Trp28 was the most distinctive residue of this site: a large, flat aromatic side chain on a loop of the target, thioredoxin from Ktedonobacterales. It is followed there by Cys29, Pro30 and Pro31, part of the motif whose paired cysteines thioredoxins use to reduce disulfide bonds. Everything said here about binding, structures and outcomes alike, was drawn from computational prediction and not from measurement.

Target sequence: MITVTDQDFAEQVLHSSLPVIVDFTASWCPPCRALAPVFEKLSRAYVGKLRFVRMDTDENFETPVQVGIQGMPTLVLFANGQPVGRLVGPHPTRLQSGIDRLMAQISNVRV

Around Trp28 the target offered a mostly nonpolar surface with a few polar and charged points. Thr57 and Asp58 sat on a neighboring loop, Phe61, Glu62, Val65 and Gln66 lined a helix, and Ile69 to Met72 formed another loop, with Val88 on a strand nearby.

The binder was a 70-residue miniprotein.

Starting design: MRKLTKEEKKKVKKAIRERFQRENPGYAVQAGFDKNEELIIMLFDFEDPFNAKQYTLDKEEVNELLKKLQ

Here is the predicted structure of the unmutated complex.
């Protein structure tokens, strides 16, 4: 799983051929730290279907502003260069079901 | 108003983050420019980061701050 920056966000997320879920996070943020190991584990279950990346909002804040992040952690699913949906402060135990719900929204848009 | 350079944006962001951090010690302060070149300031409560406080400086306010820094 990779960390993206304001500088490479377009290439890594917007121009990706796979859908990308971005974890907008910060190290000082306790719920972000609680979510991180679950997010990492899930990234391995979605290889080839969904890319998992994270952005450190302490070091990179232009993208969070342009995406409209209003709290942390926030996960945003991108597909075909567009935001599809987001999860704000998801519980770690419900993270997978939240991600699968967002993935289903990609299919609905394309149908 | 003319577009700000990357260096001018860095100066303004640094100055405003430092000011807001002094005034708001219980928050993590971040700042970034939106698509309209307005400066968005976000205050994340260390104990409740789910709902940030947001402030905006418009282009005119950003330019006034930049003048003070030069």
């Amino acid at each position: 799983m990779i960390t993206v920056t304001d500088q490479d966000f377009a290439e890594q997320v917007l121009h990706s051929s796979l859908p990308v879920i971005v974890d907008f996070t910060a190290s000082w943020c306790p719920p972000c730290r609680a979510l991180a190991p679950v997010f990492e584990k899930l990234s391995r279950a979605y290889v080839g279907k969904l890319r998992f990346v994270r952005m450190d909002t302490d070091e990179n804040f232009e993208t969070p502003v342009q995406v409209g992040i209003q709290g942390m952690p926030t996960l945003v699913l991108f597909a075909n260069g567009q935001p599809v949906g987001r999860l704000v402060g998801p519980h770690p135990t419900r993270l997978q079901s939240g991600i699968d719900r967002l993935m289903a929204q990609i299919s609905n848009v394309r149908v | 108003m003319r577009k700000l350079t990357k260096e001018e944006k860095k100066k303004v962001k640094k100055a405003i983050r430092e000011r807001f951090q002094r005034e708001n010690p219980g928050y993590a302060v971040q700042a970034g420019f939106d698509k309209n070149e307005e400066l968005i300031i976000m205050l994340f409560d260390f104990e409740d980061p789910f709902n940030a406080k947001q402030y905006t400086l418009d282009k005119e306010e950003v330019n006034e701050l930049l003048k003070k820094l030069q």

In its modelled complex, the binder's Ala28, Phe44, Phe46 and Pro49 surrounded the target's Trp28. Binder Gln30 hydrogen-bonded to Asp58 and lay against Phe61, Lys13 formed a salt bridge with Glu62, Ile40 met Val65, and Met42 touched Phe61 and Gln70. Phe50 rested on Pro31, Pro73 and Gly89. The backbones of Pro49 and Ala52 hydrogen-bonded with those of Met72 and Gln70.

Trial 1 made the edit Q30N in the starting design, and the variant underperformed it in silico. Gln30, on the binder's first strand, had hydrogen-bonded to the target's Asp58 and packed against Phe61. The variant's pose was too uncertain to show what Asn30 did instead. Asparagine carries the same amide on a shorter side chain, so reduced reach may have been the problem. The starting design remained the best design so far.

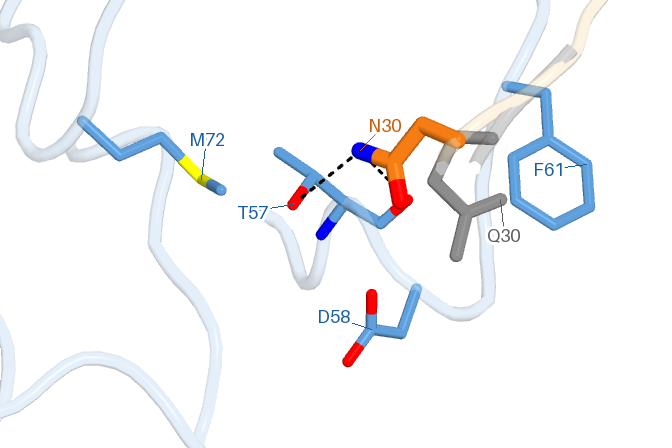
Close-up of Q30N, with the old side chain gray, the new one orange, and target residues Thr57, Asp58, Phe61 and Met72 blue. Here and below, any dashes link polar atoms that lie close in one sampled model; the text goes by what most predictions agree on, which may be fewer bonds.

Trial 2 made the edit K35L in the starting design, and the variant was predicted to bind more tightly. Lys35, in a binder loop, had no steady partner on the target, whereas Leu35 packed against Gln66. A nonpolar side chain probably suited this contact better than a charged one with nothing to pair with. K35L was carried forward, giving a new best design so far.

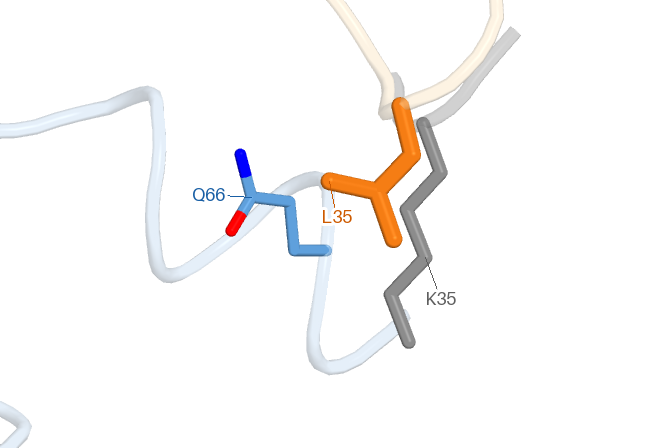
Close-up of K35L beside target residue Gln66.

Trial 3 added A28E/N51H to the best design so far, a pair predicted to be severely damaging. Ala28, on the first strand, had packed against the target's Trp28, while Asn51, in a loop, had made only passing contact with Gln70 and Gly71. Neither new side chain could be placed reliably. Glutamate would have brought a negative charge to a nonpolar aromatic neighbor, a likely but unproven cause, since the histidine arrived with it. Neither edit was kept.

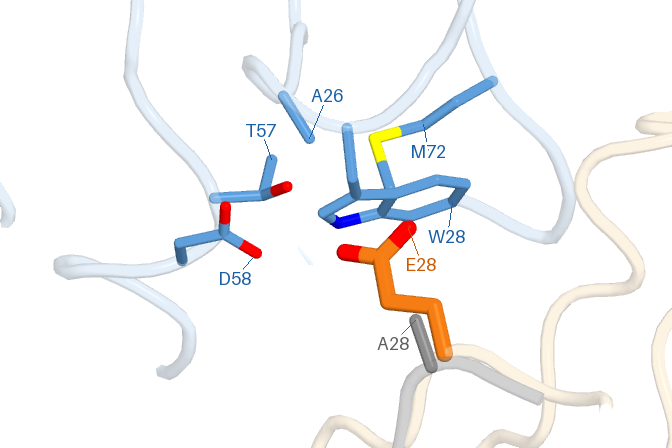
Close-up of A28E, the variant laid onto the earlier design's pose, with target residues Ala26, Trp28, Thr57, Asp58 and Met72.

Trial 4 tested A52S alone, and it was predicted to impair binding by a wide margin. Ala52, on the third strand, had been joined to the target's Gln70 by a hydrogen bond between the two backbones. Serine has a backbone that could in principle do the same, so the known contact did not explain the size of the loss, and the variant's uncertain pose offered no further clue. Ala52 stayed.

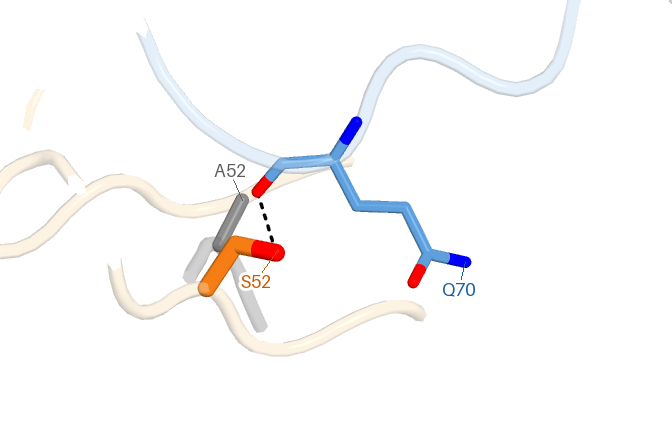
Close-up of A52S beside target residue Gln70.

Trial 5 combined Q30Y/L35T/F46Y/F50M, and the variant was predicted to bind more weakly than the best design so far. Tyr30 actually gained contacts: it hydrogen-bonded to Trp28 and Asp58 and packed on Thr57, Asp58, Phe61 and Met72. Elsewhere, Thr35 only grazed Gln66, where Leu35 had packed, and the binder's unchanged Phe44 no longer packed on Phe61. Tyr46 still lay against Trp28, as Phe46 had. Met50 kept Gly89 and picked up Val88, but left Pro31 and Pro73. More contacts at one position evidently did not make up for the whole set, and the cost could not be assigned to any single edit. None was carried forward.

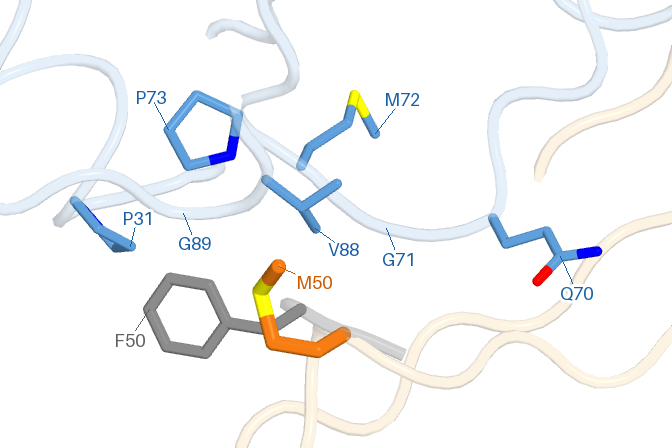
Close-up of F50M, with target residues Pro31, Gln70, Gly71, Met72, Pro73, Val88 and Gly89.

Trial 6 isolated F50M, which underperformed the best design so far in silico. Phe50, in the loop after the second strand, had packed on Pro31, Pro73 and Gly89, and Met50 packed on Val88 and Gly89 instead. Exchanging an aromatic ring for a flexible chain gave up the contact with both prolines, which may account for the weaker prediction in this background. Phe50 was retained.

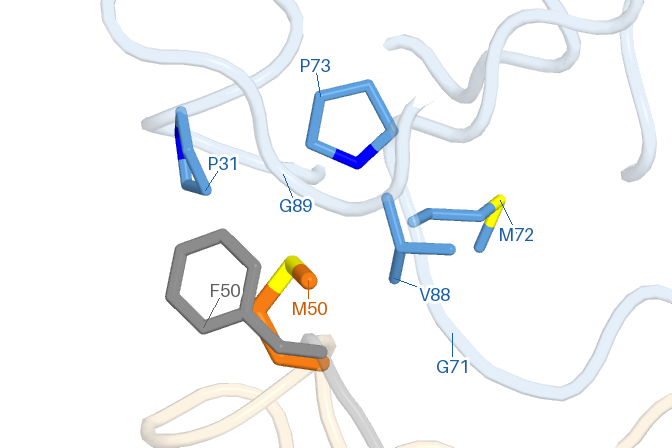
Close-up of F50M, with target residues Pro31, Gly71, Met72, Pro73, Val88 and Gly89.

Trial 7 combined K13A/F33L and was predicted to weaken binding greatly. Both positions had engaged the target's Glu62: Lys13, on the binder's first helix, through a salt bridge, and Phe33, on the first strand, through a backbone hydrogen bond. The variant had no dependable pose. Alanine has no charge to offer Glu62, which is a plausible contribution, but the effect of F33L could not be separated from it. Lys13 and Phe33 both stayed.

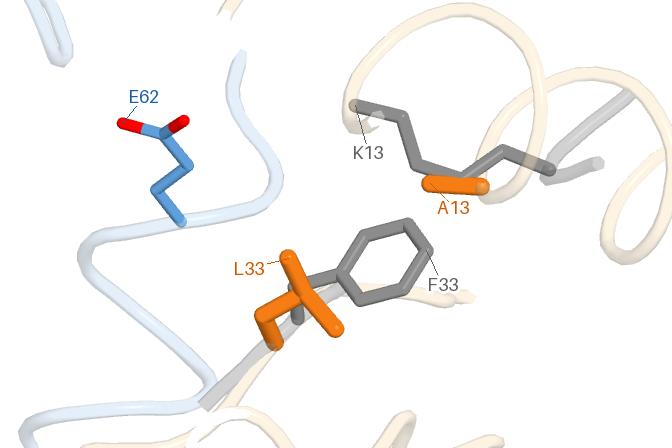
Close-up of F33L and K13A beside target residue Glu62.

Trial 8 returned to Q30N, now with Leu35 present, and the edit was predicted to be strongly damaging. In this version of the design, Gln30 was modelled packing against Phe61, without the hydrogen bond to Asp58 seen at the start. Asn30 could not be positioned with any certainty. The shorter side chain may again have reached the target less well. Gln30 was kept.

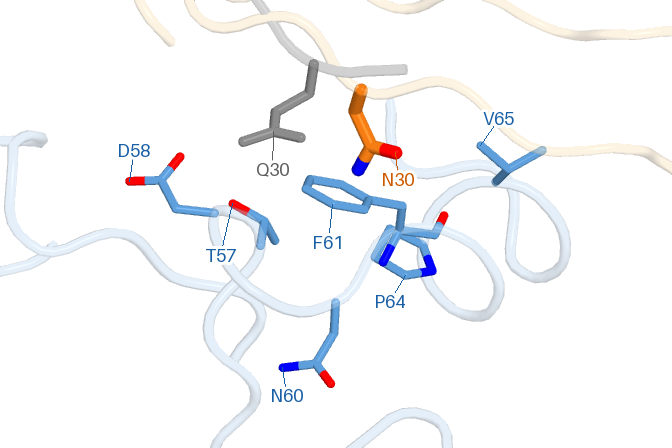
Close-up of Q30N, with target residues Thr57, Asp58, Asn60, Phe61, Pro64 and Val65.

Trial 9 tested P49G alone, and the variant fell far below the best design so far in silico. Pro49, in a binder loop, had packed on Trp28 and Pro31 while its backbone hydrogen-bonded with that of Met72. No trustworthy pose emerged for the variant. Glycine has no side chain with which to cover Trp28, and it also makes a loop more flexible; either could have contributed. Pro49 remained.

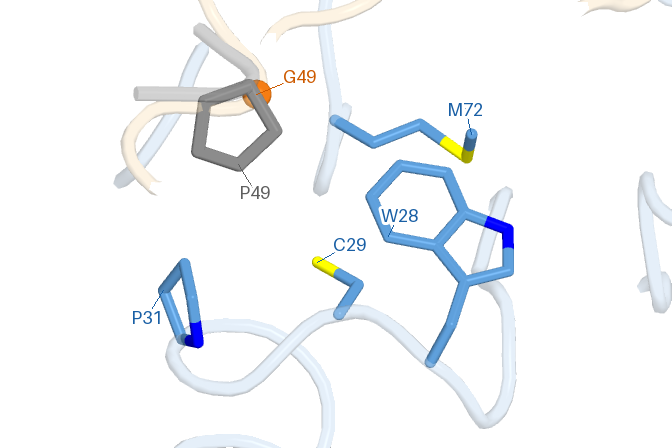
Close-up of P49G, the variant laid onto the earlier design's pose, with target residues Trp28, Cys29, Pro31 and Met72.

Trial 10 combined A28V/D34G/F46R/F50M, and the set was predicted to improve binding. Val28 and Arg46 each kept the packing on Trp28 that Ala28 and Phe46 had provided. Gly34, like Asp34, only brushed Val65. Met50 held on to Gly89 but not to Pro31 or Pro73, and Phe44 no longer packed on Gly71. The listed contacts therefore shrank slightly and did not explain the gain. F50M had been unfavorable alone, so its effect probably depended on its surroundings. All four edits were carried forward together, with no single one earning the credit.

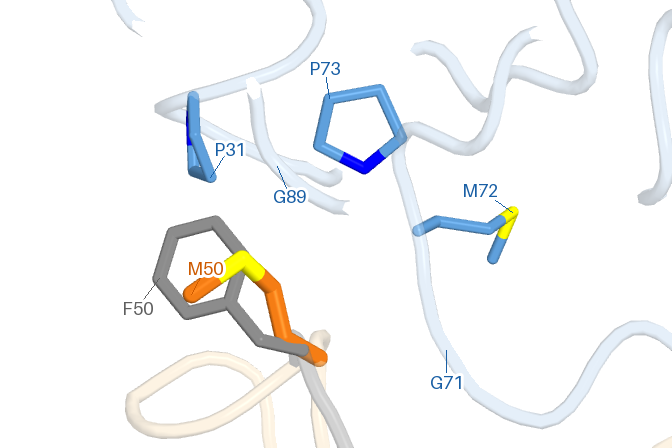
Close-up of F50M, with target residues Pro31, Gly71, Met72, Pro73 and Gly89.

Trial 11 tested Q30A, which was predicted to bind much more weakly than the best design so far. Gln30 was again hydrogen-bonded to Asp58 and packed on Phe61. The variant's placement was unreliable, but alanine's small nonpolar side chain cannot hydrogen-bond to Asp58, which probably mattered. Gln30 stayed.

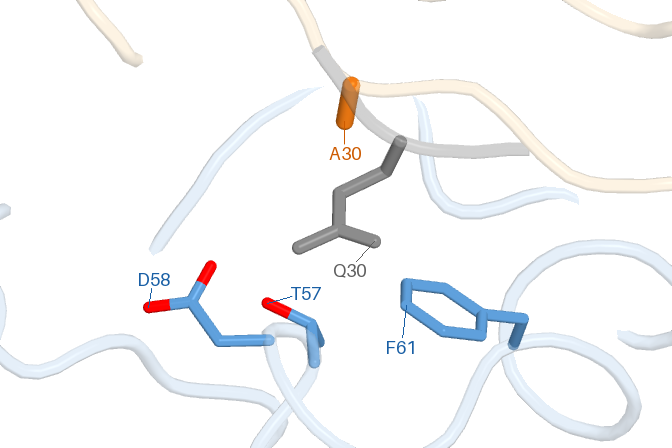
Close-up of Q30A, with target residues Thr57, Asp58 and Phe61.

Trial 12 combined K13D/A31G/L35W/R46F, and the set was predicted to be highly damaging. Before the change, Lys13 paired with Glu62, Ala31 lightly touched Phe61, Leu35 packed on Gln66, and Arg46 packed on Trp28. None of the replacements could be located with confidence. Aspartate would have set a negative charge against Glu62 in place of a positive one, a likely source of some of the harm, though the other three edits may have shared in it. None was retained.

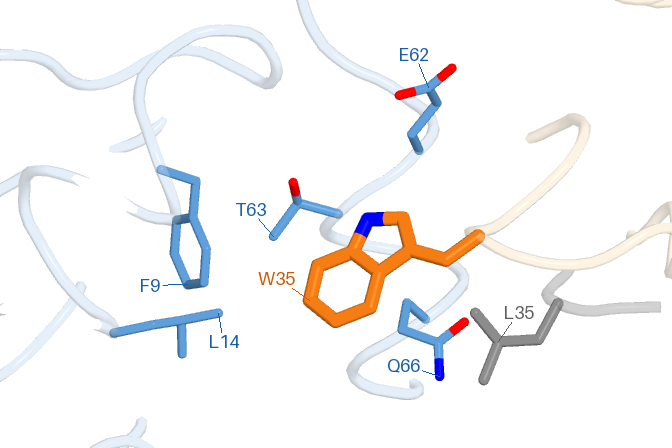
Close-up of L35W, with target residues Phe9, Leu14, Glu62, Thr63 and Gln66.

Trial 13 placed Q30N in the updated background, and it was predicted to impair binding. This time the pose could be read: Asn30 still packed on Phe61 but no longer hydrogen-bonded to Asp58. That fits the idea that the longer glutamine was needed to serve both residues. Gln30 was kept once more.

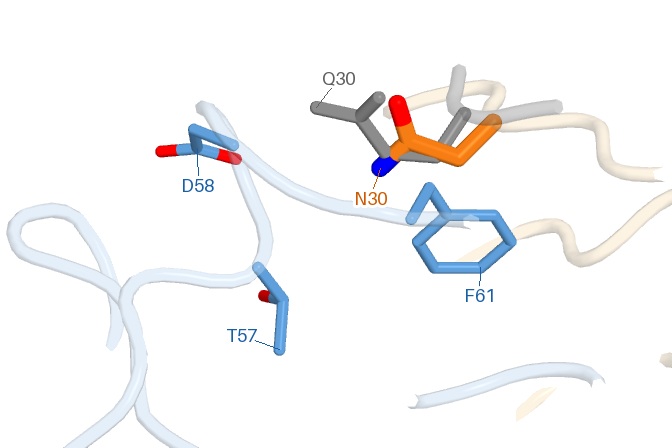
Close-up of Q30N, with target residues Thr57, Asp58 and Phe61.

Trial 14 tested I40V, and the variant outperformed the best design so far in silico. Ile40, on the second strand, had packed on the target's Val65, and Val40 did the same. Both side chains are nonpolar, with valine the smaller, but the unchanged contact did not reveal why the prediction improved. I40V was carried forward.

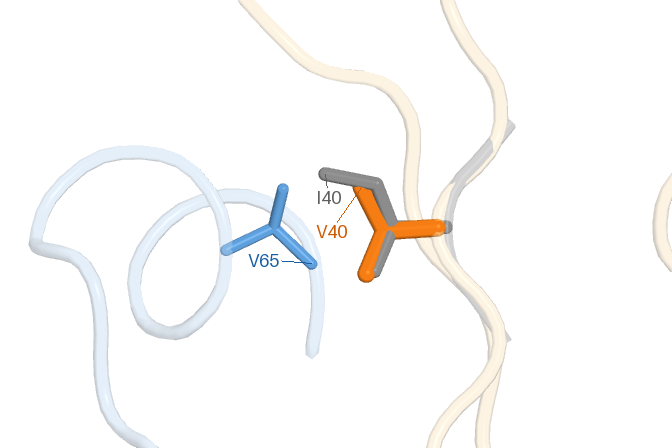
Close-up of I40V beside target residue Val65.

Trial 15 combined D48T/P49G, and the pair was predicted to be advantageous. Asp48 had made no steady contact, while Thr48 lightly touched Pro31 and Met72. Gly49 gave up the packing on Trp28, Cys29 and Pro31 but preserved the backbone hydrogen bond with Met72. Nearby, Gln30 gained a hydrogen bond to the backbone of Asp58 and packed on that residue, and Met50 moved from Gly89 to Gly71. Against this, Met42 no longer packed on Gln70, nor Arg46 on Trp28. The firmer hold on Asp58 may have helped. P49G had been harmful alone in an earlier background, so its benefit here depended on Thr48, on the other accumulated edits, or on both. The pair was carried forward.

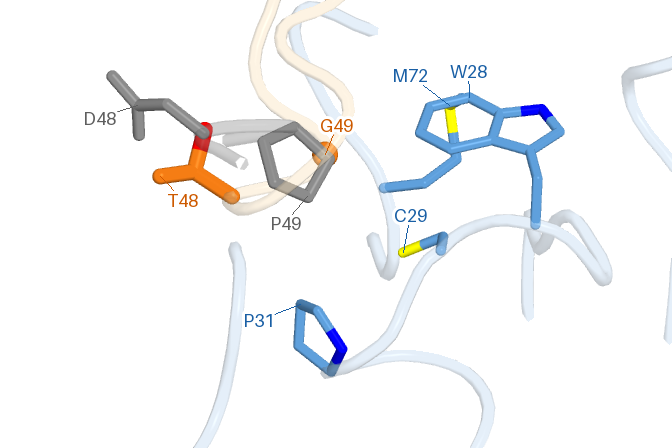
Close-up of P49G and D48T, with target residues Trp28, Cys29, Pro31 and Met72.

Trial 16 combined A31I/R46E/M50L/Q54L, and the variant was predicted to bind far more weakly. Ile31 still only skimmed Phe61, Leu54 grazed Ile69 where Gln54 had grazed Gln70, and Leu50 touched several residues loosely where Met50 had packed on Gly71 and Val88. Glu46 lost even the light contact Arg46 had made with Trp28, Cys29 and Pro30. Lys13 no longer paired with Glu62, and Gln30 exchanged its hold on Asp58's backbone and Phe61 for a hydrogen bond to Thr57. Ala52 gained packing on Gln70. Losing the charge pairing with Glu62 probably hurt, but no single edit could be blamed. None was kept.

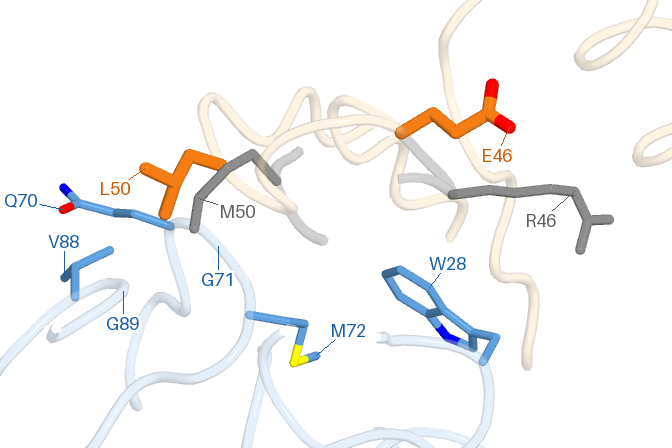
Close-up of M50L and R46E, with target residues Trp28, Gln70, Gly71, Met72, Val88 and Gly89.

Trial 17 tested Q30F, which underperformed the best design so far in silico by a wide margin. Phe30 packed on Phe61, Pro64 and Val65, but both of Gln30's hydrogen bonds to Asp58 disappeared. Phe33's backbone hydrogen bond to Glu62 also went, as did the packing of Met42 and Phe44 on Phe61. A nonpolar ring cannot replace glutamine's hydrogen bonding, the likeliest reason for the decline. Gln30 stayed.

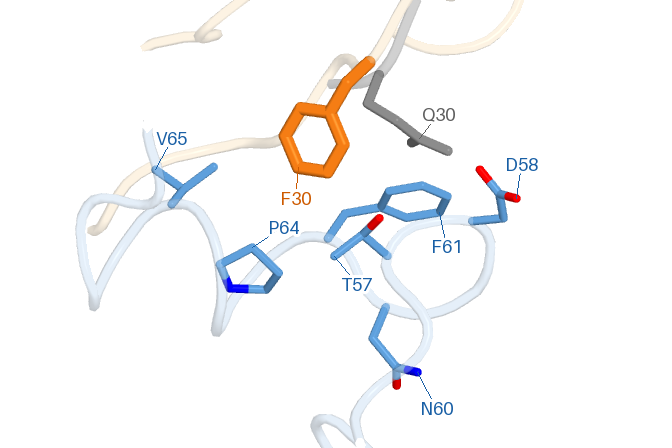
Close-up of Q30F, with target residues Thr57, Asp58, Asn60, Phe61, Pro64 and Val65.

The overall best was the design from trial 15, predicted to bind far more tightly than the starting design. It carried A28V, D34G, K35L, I40V, F46R, D48T, P49G and F50M.

Final design: MRKLTKEEKKKVKKAIRERFQRENPGYVVQAGFGLNEELVIMLFDRETGMNAKQYTLDKEEVNELLKKLQ

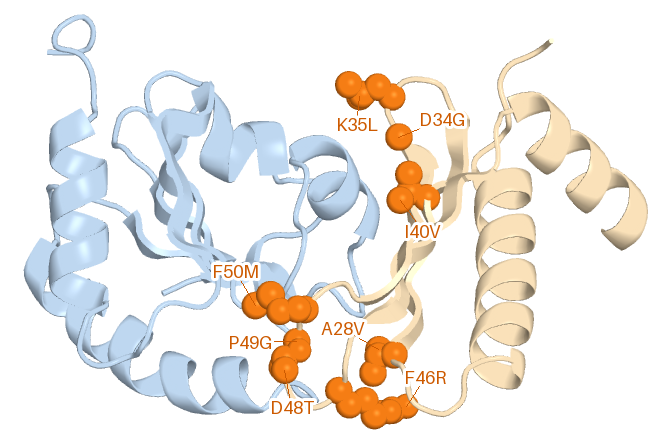
The whole final complex, with the target pale blue, the binder pale orange, and the side chains that differ from the start shown as orange spheres.

Taken together, the predictions favored a binder that held Asp58 and Phe61 with a glutamine at position 30. Asparagine, alanine and phenylalanine were all unfavorable there when tested alone, and tyrosine did poorly in company. This position needed both polarity and reach.

Near Glu62, the predictions favored a positive charge at position 13. Alanine and aspartate appeared there only in combinations that did badly, so the case was suggestive, not isolated. Against Trp28, a small nonpolar residue at position 28 looked suitable, with Phe44 providing aromatic packing throughout; glutamate at 28 was best avoided, although it was tested only with a second edit. Leucine at 35 against Gln66 and valine at 40 against Val65 were each supported by a trial of their own. Alanine at 52 was worth keeping, for reasons the contacts left open.

The loop from 46 to 50 called for more caution. Methionine at 50 and glycine at 49 were unfavorable alone in earlier backgrounds but formed part of later combinations that did better. Arginine at 46 also arrived in a favorable group, and its packing on Trp28 later lapsed without preventing a gain. Changes in this loop were therefore best judged together, in the background where they would be used.